Q: The target is the bacterial transcriptional coactivator p15 (PC4) C-terminal domain-containing protein: MPFEPEKDKLLKEWKCEETGLIVSINQYANGQPKVQIGPRILKKQDGTDRAPAKAGRLSMEDMSWLYDIIDEIRDELAARVRPE

The starting nanobody, numbered sequentially along its chain, is: QVQLQESGGGLVQAGGSLTLSCAVSGLSISFLEIGWFRQAPGKEREFVAAIHVSKGETYYTDSVKGRFTISRDNAKNTVFLQMNSLKPEDTAVYYCAAVFTGPRVDYSSESTYNYWGQGTQVTVSS

This is the structural model for those sequences.
């Protein structure tokens, strides 16, 4: 079955303003919630958004930011996953 | 090319105050943990203070608690060390150091830090 974007529900989102990296918790259809790393949305020089890109390879800046929020991400995911 | 530049050192009388600055170029300090170390003549370099920049958590060696305050100004991409009630034993070259935030940061160990400034001399006269 192809991916159906309308069945993908955004539950929570974190954005790093400096790098454009976005982390979210999504639930596809009736599945378990999962963490998505990406997209990356950078700014043009005039302040408008560039087209979304995949997160790609993560820099040390990305890793530092993820470290700072990883406990919150884990807690938010844990609150939403079902035991079975 | 991350670079650290200390400034604000000088000669001051005992009981006086100085503010040291650690200006960072090459990336935002919000990704870093930044520490101050000092080395007096003939002594090993020792930990003074550190800050987890994004969370604002601070750490101090016992001998400077209550006298020194580490802080940051994200807009200036700079960390400061406010030194009050200075004593002759505070005389040293002061270095700022930085590392990316992570789970293995021992703030008091020199080996934790990957980036170092050149140092600024602080001399406290009696």

A: All structures and binding effects here are model predictions, and experiments might show something different.

Q: What happens to predicted affinity when serine 30 to asparagine is introduced into the binder's CDR1?

A: It holds steady. The starting design has no reliable pose, and Asn30 only grazes the target's Glu18 and Asp68. The starting sequence remains the working design.

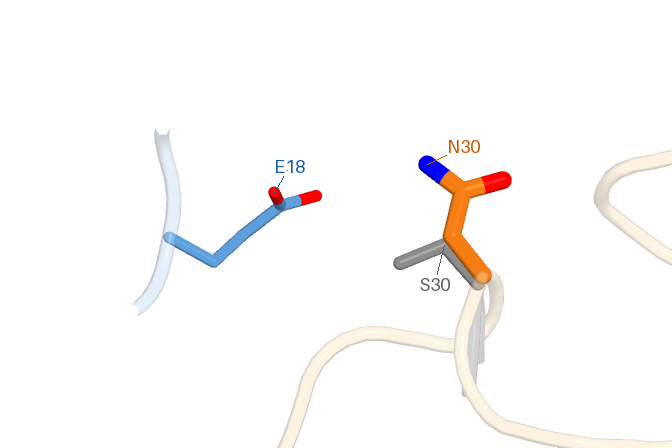
Serine 30 to asparagine near target Glu18, with the old side chain gray, the new one orange and target residues blue. Only one of the repeated predictions is pictured each time, with dashes for its possible hydrogen bonds; the text goes by what most predictions agree on, which may be fewer bonds.

Q: Would phenylalanine 100 to valine with glycine 102 to phenylalanine, both in CDR3, improve on the working design?

A: No, the prediction is a setback. Neither version settles into a credible pose, so contacts cannot explain the difference.

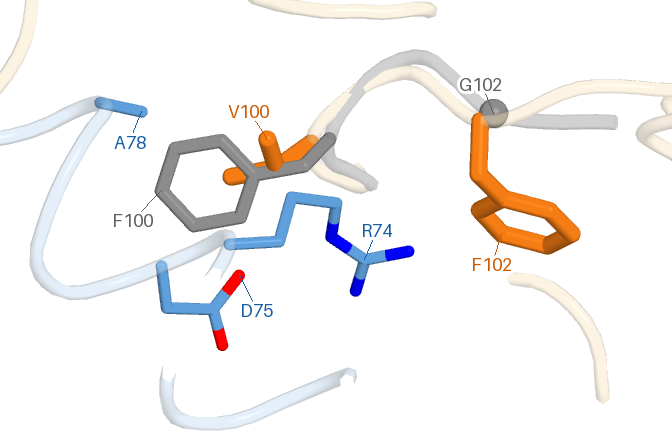
Phenylalanine 100 to valine and glycine 102 to phenylalanine near target Arg74, Asp75 and Ala78, with the old binder laid onto the new pose.

Q: What would you anticipate from glutamate 33 to methionine in CDR1?

A: A predicted improvement, and this becomes the working design. The binder now has a defined pose, though Met33 makes no consistent target contact. The effect may be indirect: methionine could support the loops, or shedding a negative charge could ease the approach to an acidic surface.

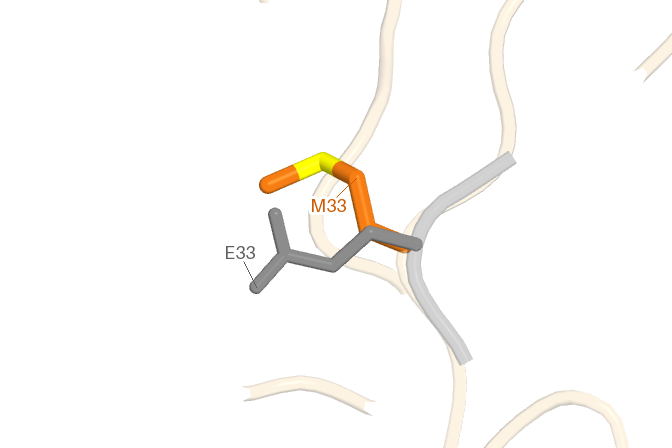
Glutamate 33 to methionine, with no target residue close enough to draw.

Q: Is phenylalanine 100 to tryptophan likely to hurt the interaction?

A: Yes, it likely does. Phe100 rests against Met60, Glu61 and Ser64 on a target helix, and with tryptophan the pose becomes uncertain. The larger ring may not fit that surface.

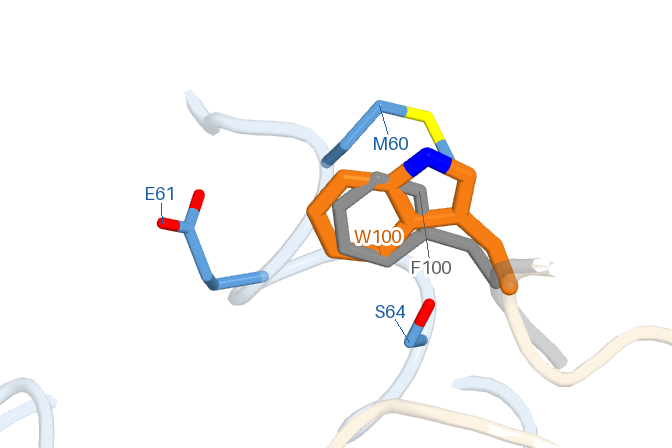
Phenylalanine 100 to tryptophan beside target Met60, Glu61 and Ser64.

Q: Does lysine 55 to asparagine in CDR2, with glycine 102 to tryptophan, strengthen binding?

A: No, predicted binding gets much weaker. Lys55 lies against the target's Asp68, and the Gly102 backbone hydrogen-bonds to the target's Tyr67. The variant has no dependable pose. Losing a positive charge beside an acid or crowding the backbone contact could each be responsible.

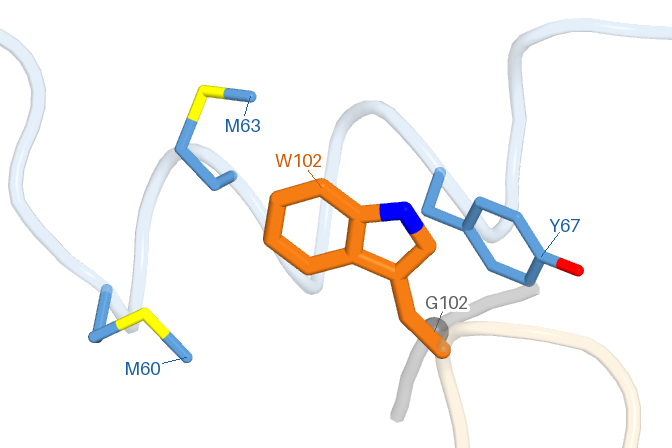
Glycine 102 to tryptophan with target Met60, Met63 and Tyr67.

Q: How does affinity respond to serine 28 to aspartate in CDR1 with threonine 101 to isoleucine in CDR3?

A: It falls sharply in the prediction. Ser28 hydrogen-bonds to the target's Glu18, and Thr101 to the target's Ser64 and Asp68. The variant cannot be placed reliably. Aspartate may repel Glu18, and isoleucine lacks threonine's hydroxyl, but their effects cannot be separated.

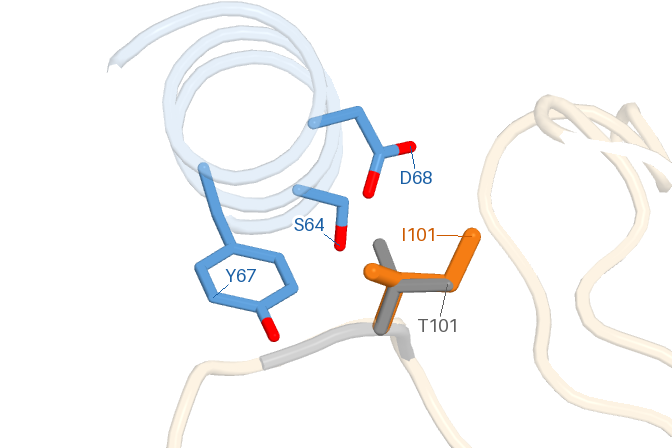
Threonine 101 to isoleucine by target Ser64, Tyr67 and Asp68, with the variant laid onto the earlier pose.

Q: Would phenylalanine 31 to tyrosine in CDR1, with serine 54 to asparagine in CDR2, be an improvement?

A: No, a large predicted setback. Phe31 nestles among the target's Cys16, Glu18, Glu61, Ser64 and Trp65, with its backbone hydrogen-bonded to Ser64. Ser54 hydrogen-bonds to the target's Asp68. The variant loses its defined pose, perhaps because one or both sites lack room for a larger side chain.

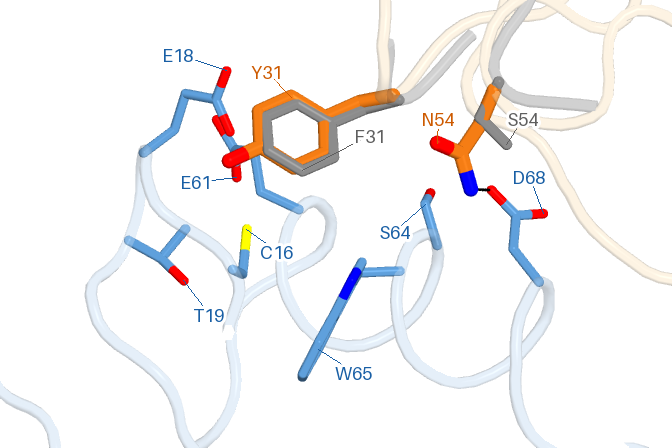
Phenylalanine 31 to tyrosine and serine 54 to asparagine with target Cys16, Glu18, Thr19, Glu61, Ser64, Trp65 and Asp68.

Q: What would you expect from histidine 52 to arginine in CDR2?

A: A predicted improvement, which is carried forward. His52 hydrogen-bonds to the target's Asp68, while Arg52 forms a salt bridge with it and also leans on the target's Tyr67. The long, positive side chain seems to suit an acid beside an aromatic ring. That apparently outweighs the loss of three CDR3 contacts: Phe100 with Ser64, Thr101 with Asp68, and Gly102 with Tyr67.

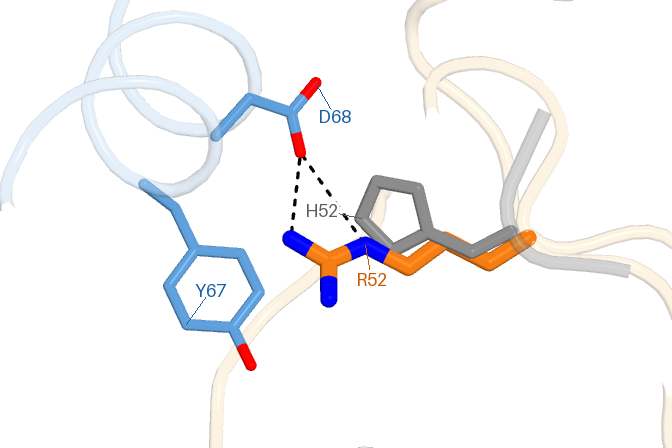
Histidine 52 to arginine beside target Tyr67 and Asp68.

Q: Is leucine 27 to threonine with serine 30 to asparagine, both in CDR1, likely to hurt?

A: No, it should help, and both enter the working design. Leu27 only rests against the target's Glu61, whereas Thr27 hydrogen-bonds to it, plausibly a better match for a carboxylate. Asn30 keeps serine's hydrogen bond to the target's Glu18. Phe31 also reaches the target's Thr19, and Gly102 regains its bond to Tyr67. Asn30 alone was neutral earlier, but in a poorly placed binder, so the credit stays with the pair.

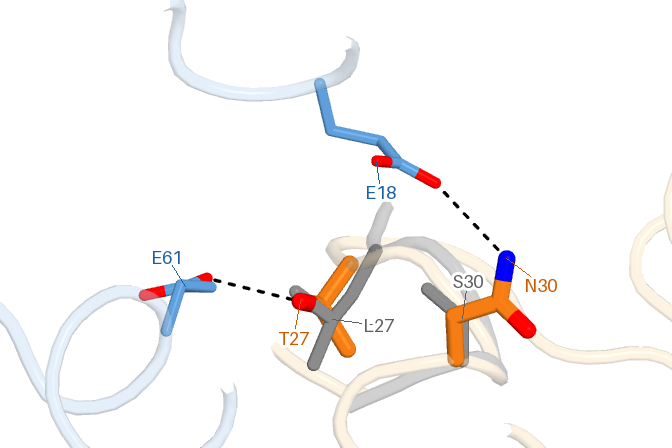
Leucine 27 to threonine and serine 30 to asparagine with target Glu18 and Glu61.

Q: Does phenylalanine 100 to histidine with proline 103 to histidine strengthen binding?

A: No, it is predicted to get far weaker. His100 keeps the target's Met60 but loses Glu61. Pro103 sits against the target's Tyr67, while His103 has no stable contact, and Thr101 leaves Tyr67 too. The more polar rings seem to loosen CDR3's hold on the helix.

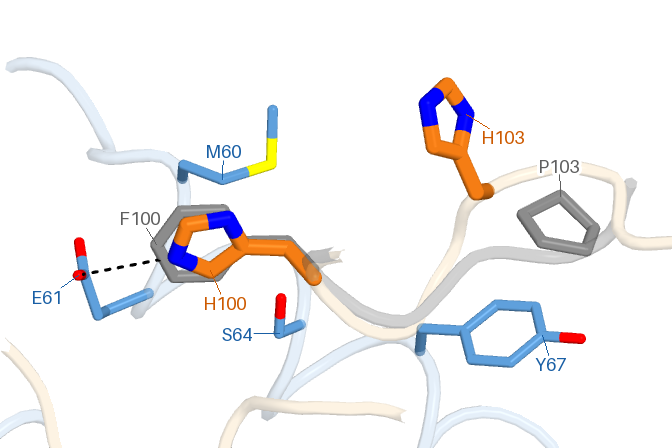
Phenylalanine 100 to histidine and proline 103 to histidine with target Met60, Glu61, Ser64 and Tyr67.

Q: What happens to affinity with glycine 102 to tryptophan alone?

A: Predicted affinity drops steeply. The backbone hydrogen bond to the target's Tyr67 gives way to a glancing touch. Glycine may permit a close approach or backbone shape that tryptophan cannot, which could also explain the earlier decline when it was paired with Asn55.

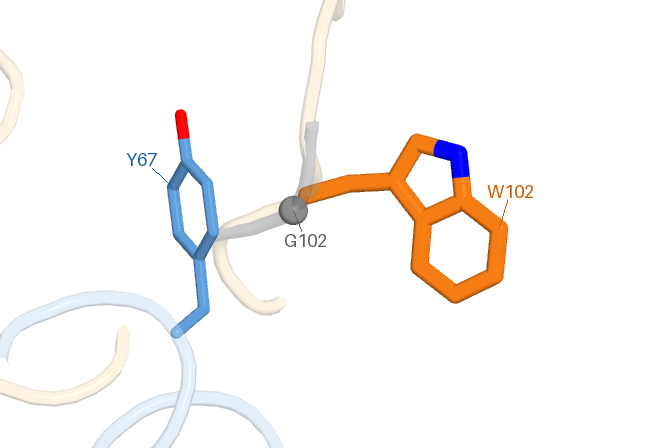
Glycine 102 to tryptophan beside target Tyr67.

Q: Would asparagine 30 to leucine with glycine 102 to arginine improve the working design?

A: No, the model gives a large setback. Leucine cannot make Asn30's hydrogen bond to the target's Glu18, and only brushes Glu18 and Asp68. Arg102 loses the backbone bond to the target's Tyr67. Either loss could matter.

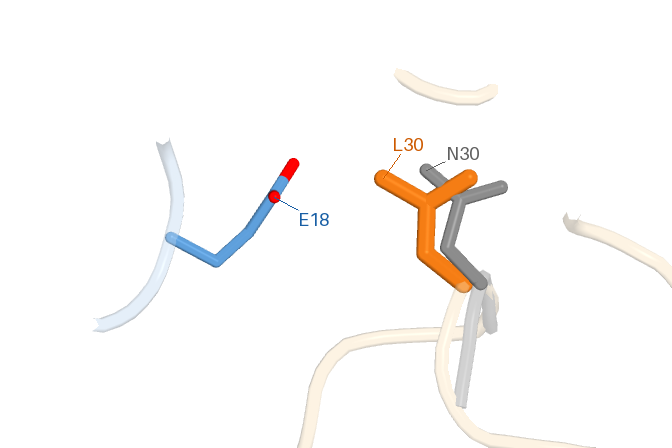
Asparagine 30 to leucine beside target Glu18.

Q: What would you anticipate from threonine 27 to valine with phenylalanine 31 to valine?

A: A steep predicted decline, with no trustworthy pose. Val27 lacks the hydroxyl that bonds to the target's Glu61, and Val31 is probably too small to fill the phenylalanine's site by the target's Cys16 and Trp65. Their shares are unknown.

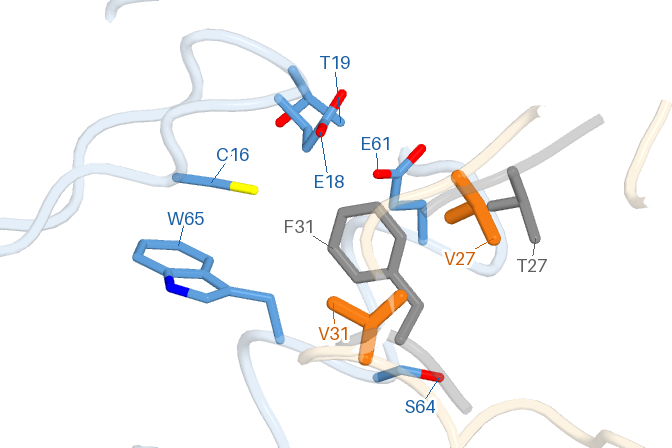
Threonine 27 to valine and phenylalanine 31 to valine with target Cys16, Glu18, Thr19, Glu61, Ser64 and Trp65.

Q: Is glycine 102 to valine likely to hurt the interaction?

A: Yes, it likely does, though less than tryptophan. Val102 skims the target's Met60 and Tyr67 without the backbone hydrogen bond. Even a modest side chain appears to disturb this part of the loop.

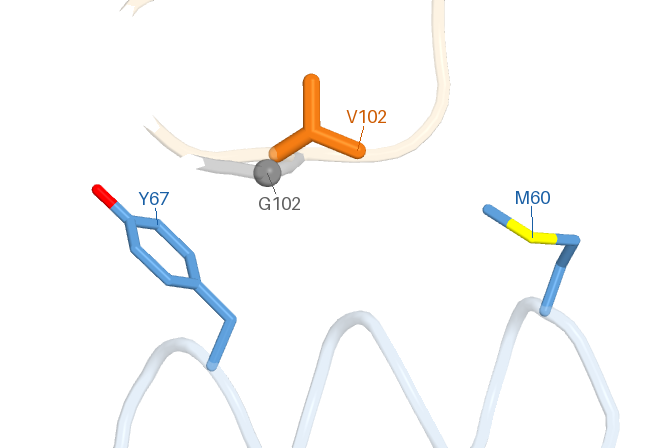
Glycine 102 to valine near target Met60 and Tyr67.

Q: Does serine 54 to histidine strengthen binding?

A: No, modelled binding gets weaker. His54 touches the target's Asp68 without serine's hydrogen bond, and Gly102 loses its bond to the target's Tyr67. A small hydroxyl seems to fit best, consistent with the decline of the pair containing Asn54.

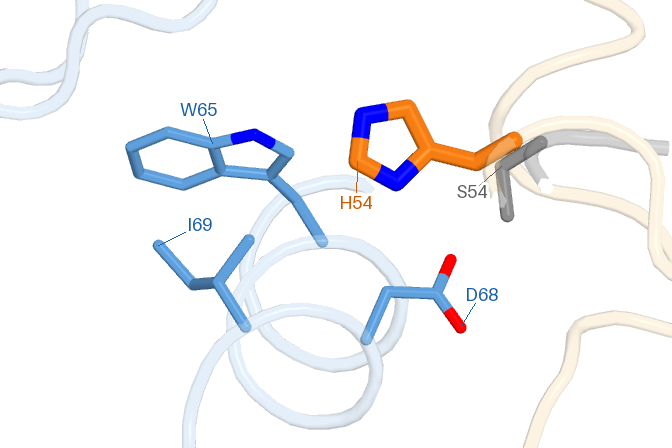
Serine 54 to histidine with target Trp65, Asp68 and Ile69.

Q: What happens to affinity with phenylalanine 100 to valine alone?

A: The computed affinity falls a long way. Phe100 covers the target's Met60 and Glu61, and with valine there is no convincing pose. Taken with the tryptophan and histidine designs, this suggests a need for a nonpolar ring of about phenylalanine's size.

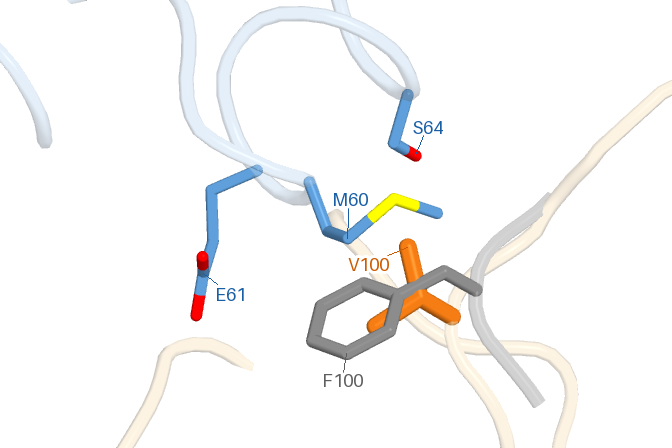
Phenylalanine 100 to valine beside target Met60, Glu61 and Ser64.

Q: Would phenylalanine 31 to lysine improve the working design?

A: No, it is a major predicted setback, and the pose becomes unreliable. Although the target's Glu18 and Glu61 border the site, a flexible, charged chain probably cannot replace the ring's fit against Cys16 and Trp65. The pairs containing Tyr31 and Val31 agree with a preference for phenylalanine.

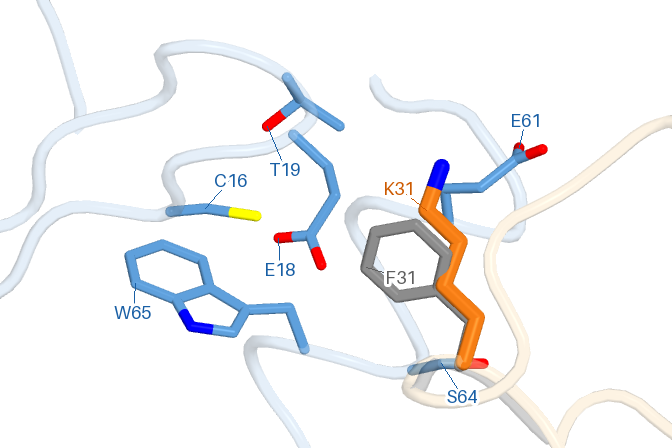
Phenylalanine 31 to lysine among target Cys16, Glu18, Thr19, Glu61, Ser64 and Trp65, with the variant laid onto the earlier pose.

Q: What would you expect from glycine 26 to lysine in CDR1 with serine 109 to aspartate in CDR3?

A: A predicted improvement, and both are kept. Position 26 only grazes the target's Glu61 before and after, and neither residue at 109 holds a target contact. The contacts do not explain the gain.

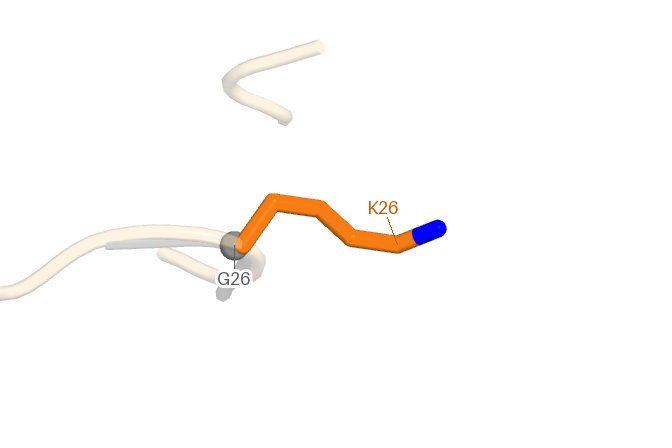
Glycine 26 to lysine, with no target residue close enough to draw.

Q: Is lysine 26 to arginine with proline 103 to arginine likely to hurt?

A: Yes, it likely does. Arg26 brushes the target's Glu61 just as lysine does. Arg103 keeps proline's contact with the target's Tyr67 and adds a backbone hydrogen bond, so the contacts do not account for the decline. Losing proline's rigidity is one possibility.

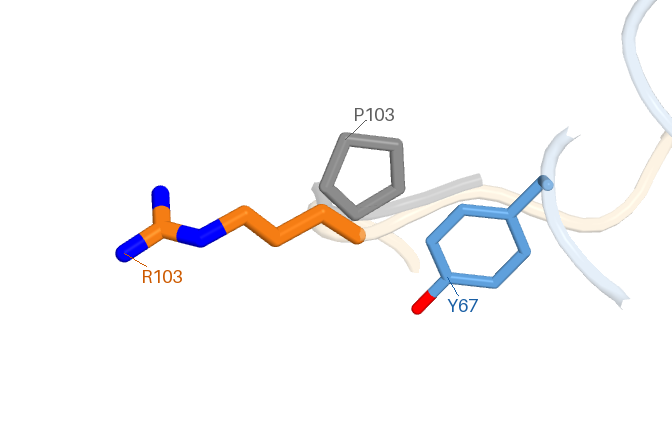
Proline 103 to arginine beside target Tyr67.

Q: Which design is best overall?

A: The one carrying Lys26, Thr27, Asn30, Met33, Arg52 and Asp109. It is predicted to bind far better than the start, with moderate confidence in its interface: QVQLQESGGGLVQAGGSLTLSCAVSKTSINFLMIGWFRQAPGKEREFVAAIRVSKGETYYTDSVKGRFTISRDNAKNTVFLQMNSLKPEDTAVYYCAAVFTGPRVDYSDESTYNYWGQGTQVTVSS

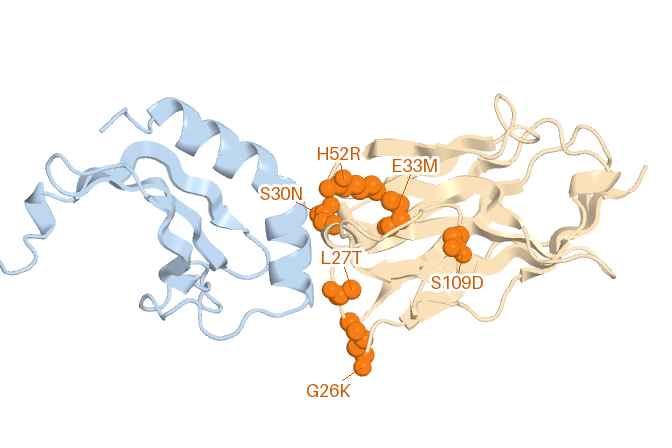
The whole final complex, with the target pale blue, the binder pale orange and side chains that differ from the start as orange spheres.

Q: What does this target want from a binder?

A: The predictions favor two phenylalanines surrounded by polar partners for the target's acids. Binder Phe31 fills the site between the target's Cys16, Glu18 and Thr19 and its helix at Glu61, Ser64 and Trp65, while Phe100 covers Met60 and Glu61.

Around them, the binder's Thr27 hydrogen-bonds to Glu61 and Asn30 to Glu18. The target's Asp68 takes a salt bridge from Arg52, a hydrogen bond from the small Ser54 and a backbone contact from Lys55. In CDR3, Thr101 bonds through its backbone to the target's Ser64 and joins Pro103 against Tyr67, with glycine preferred between them. Away from direct contact, methionine is favored over glutamate at 33.

The predictions argue against replacing either phenylalanine, adding a side chain at 102 or enlarging 54. Less certainly, since these substitutions come in pairs, they also discourage replacing Pro103, putting an acid at 28, or trading the hydrogen-bonding side chains at 27, 30 and 101 for nonpolar ones.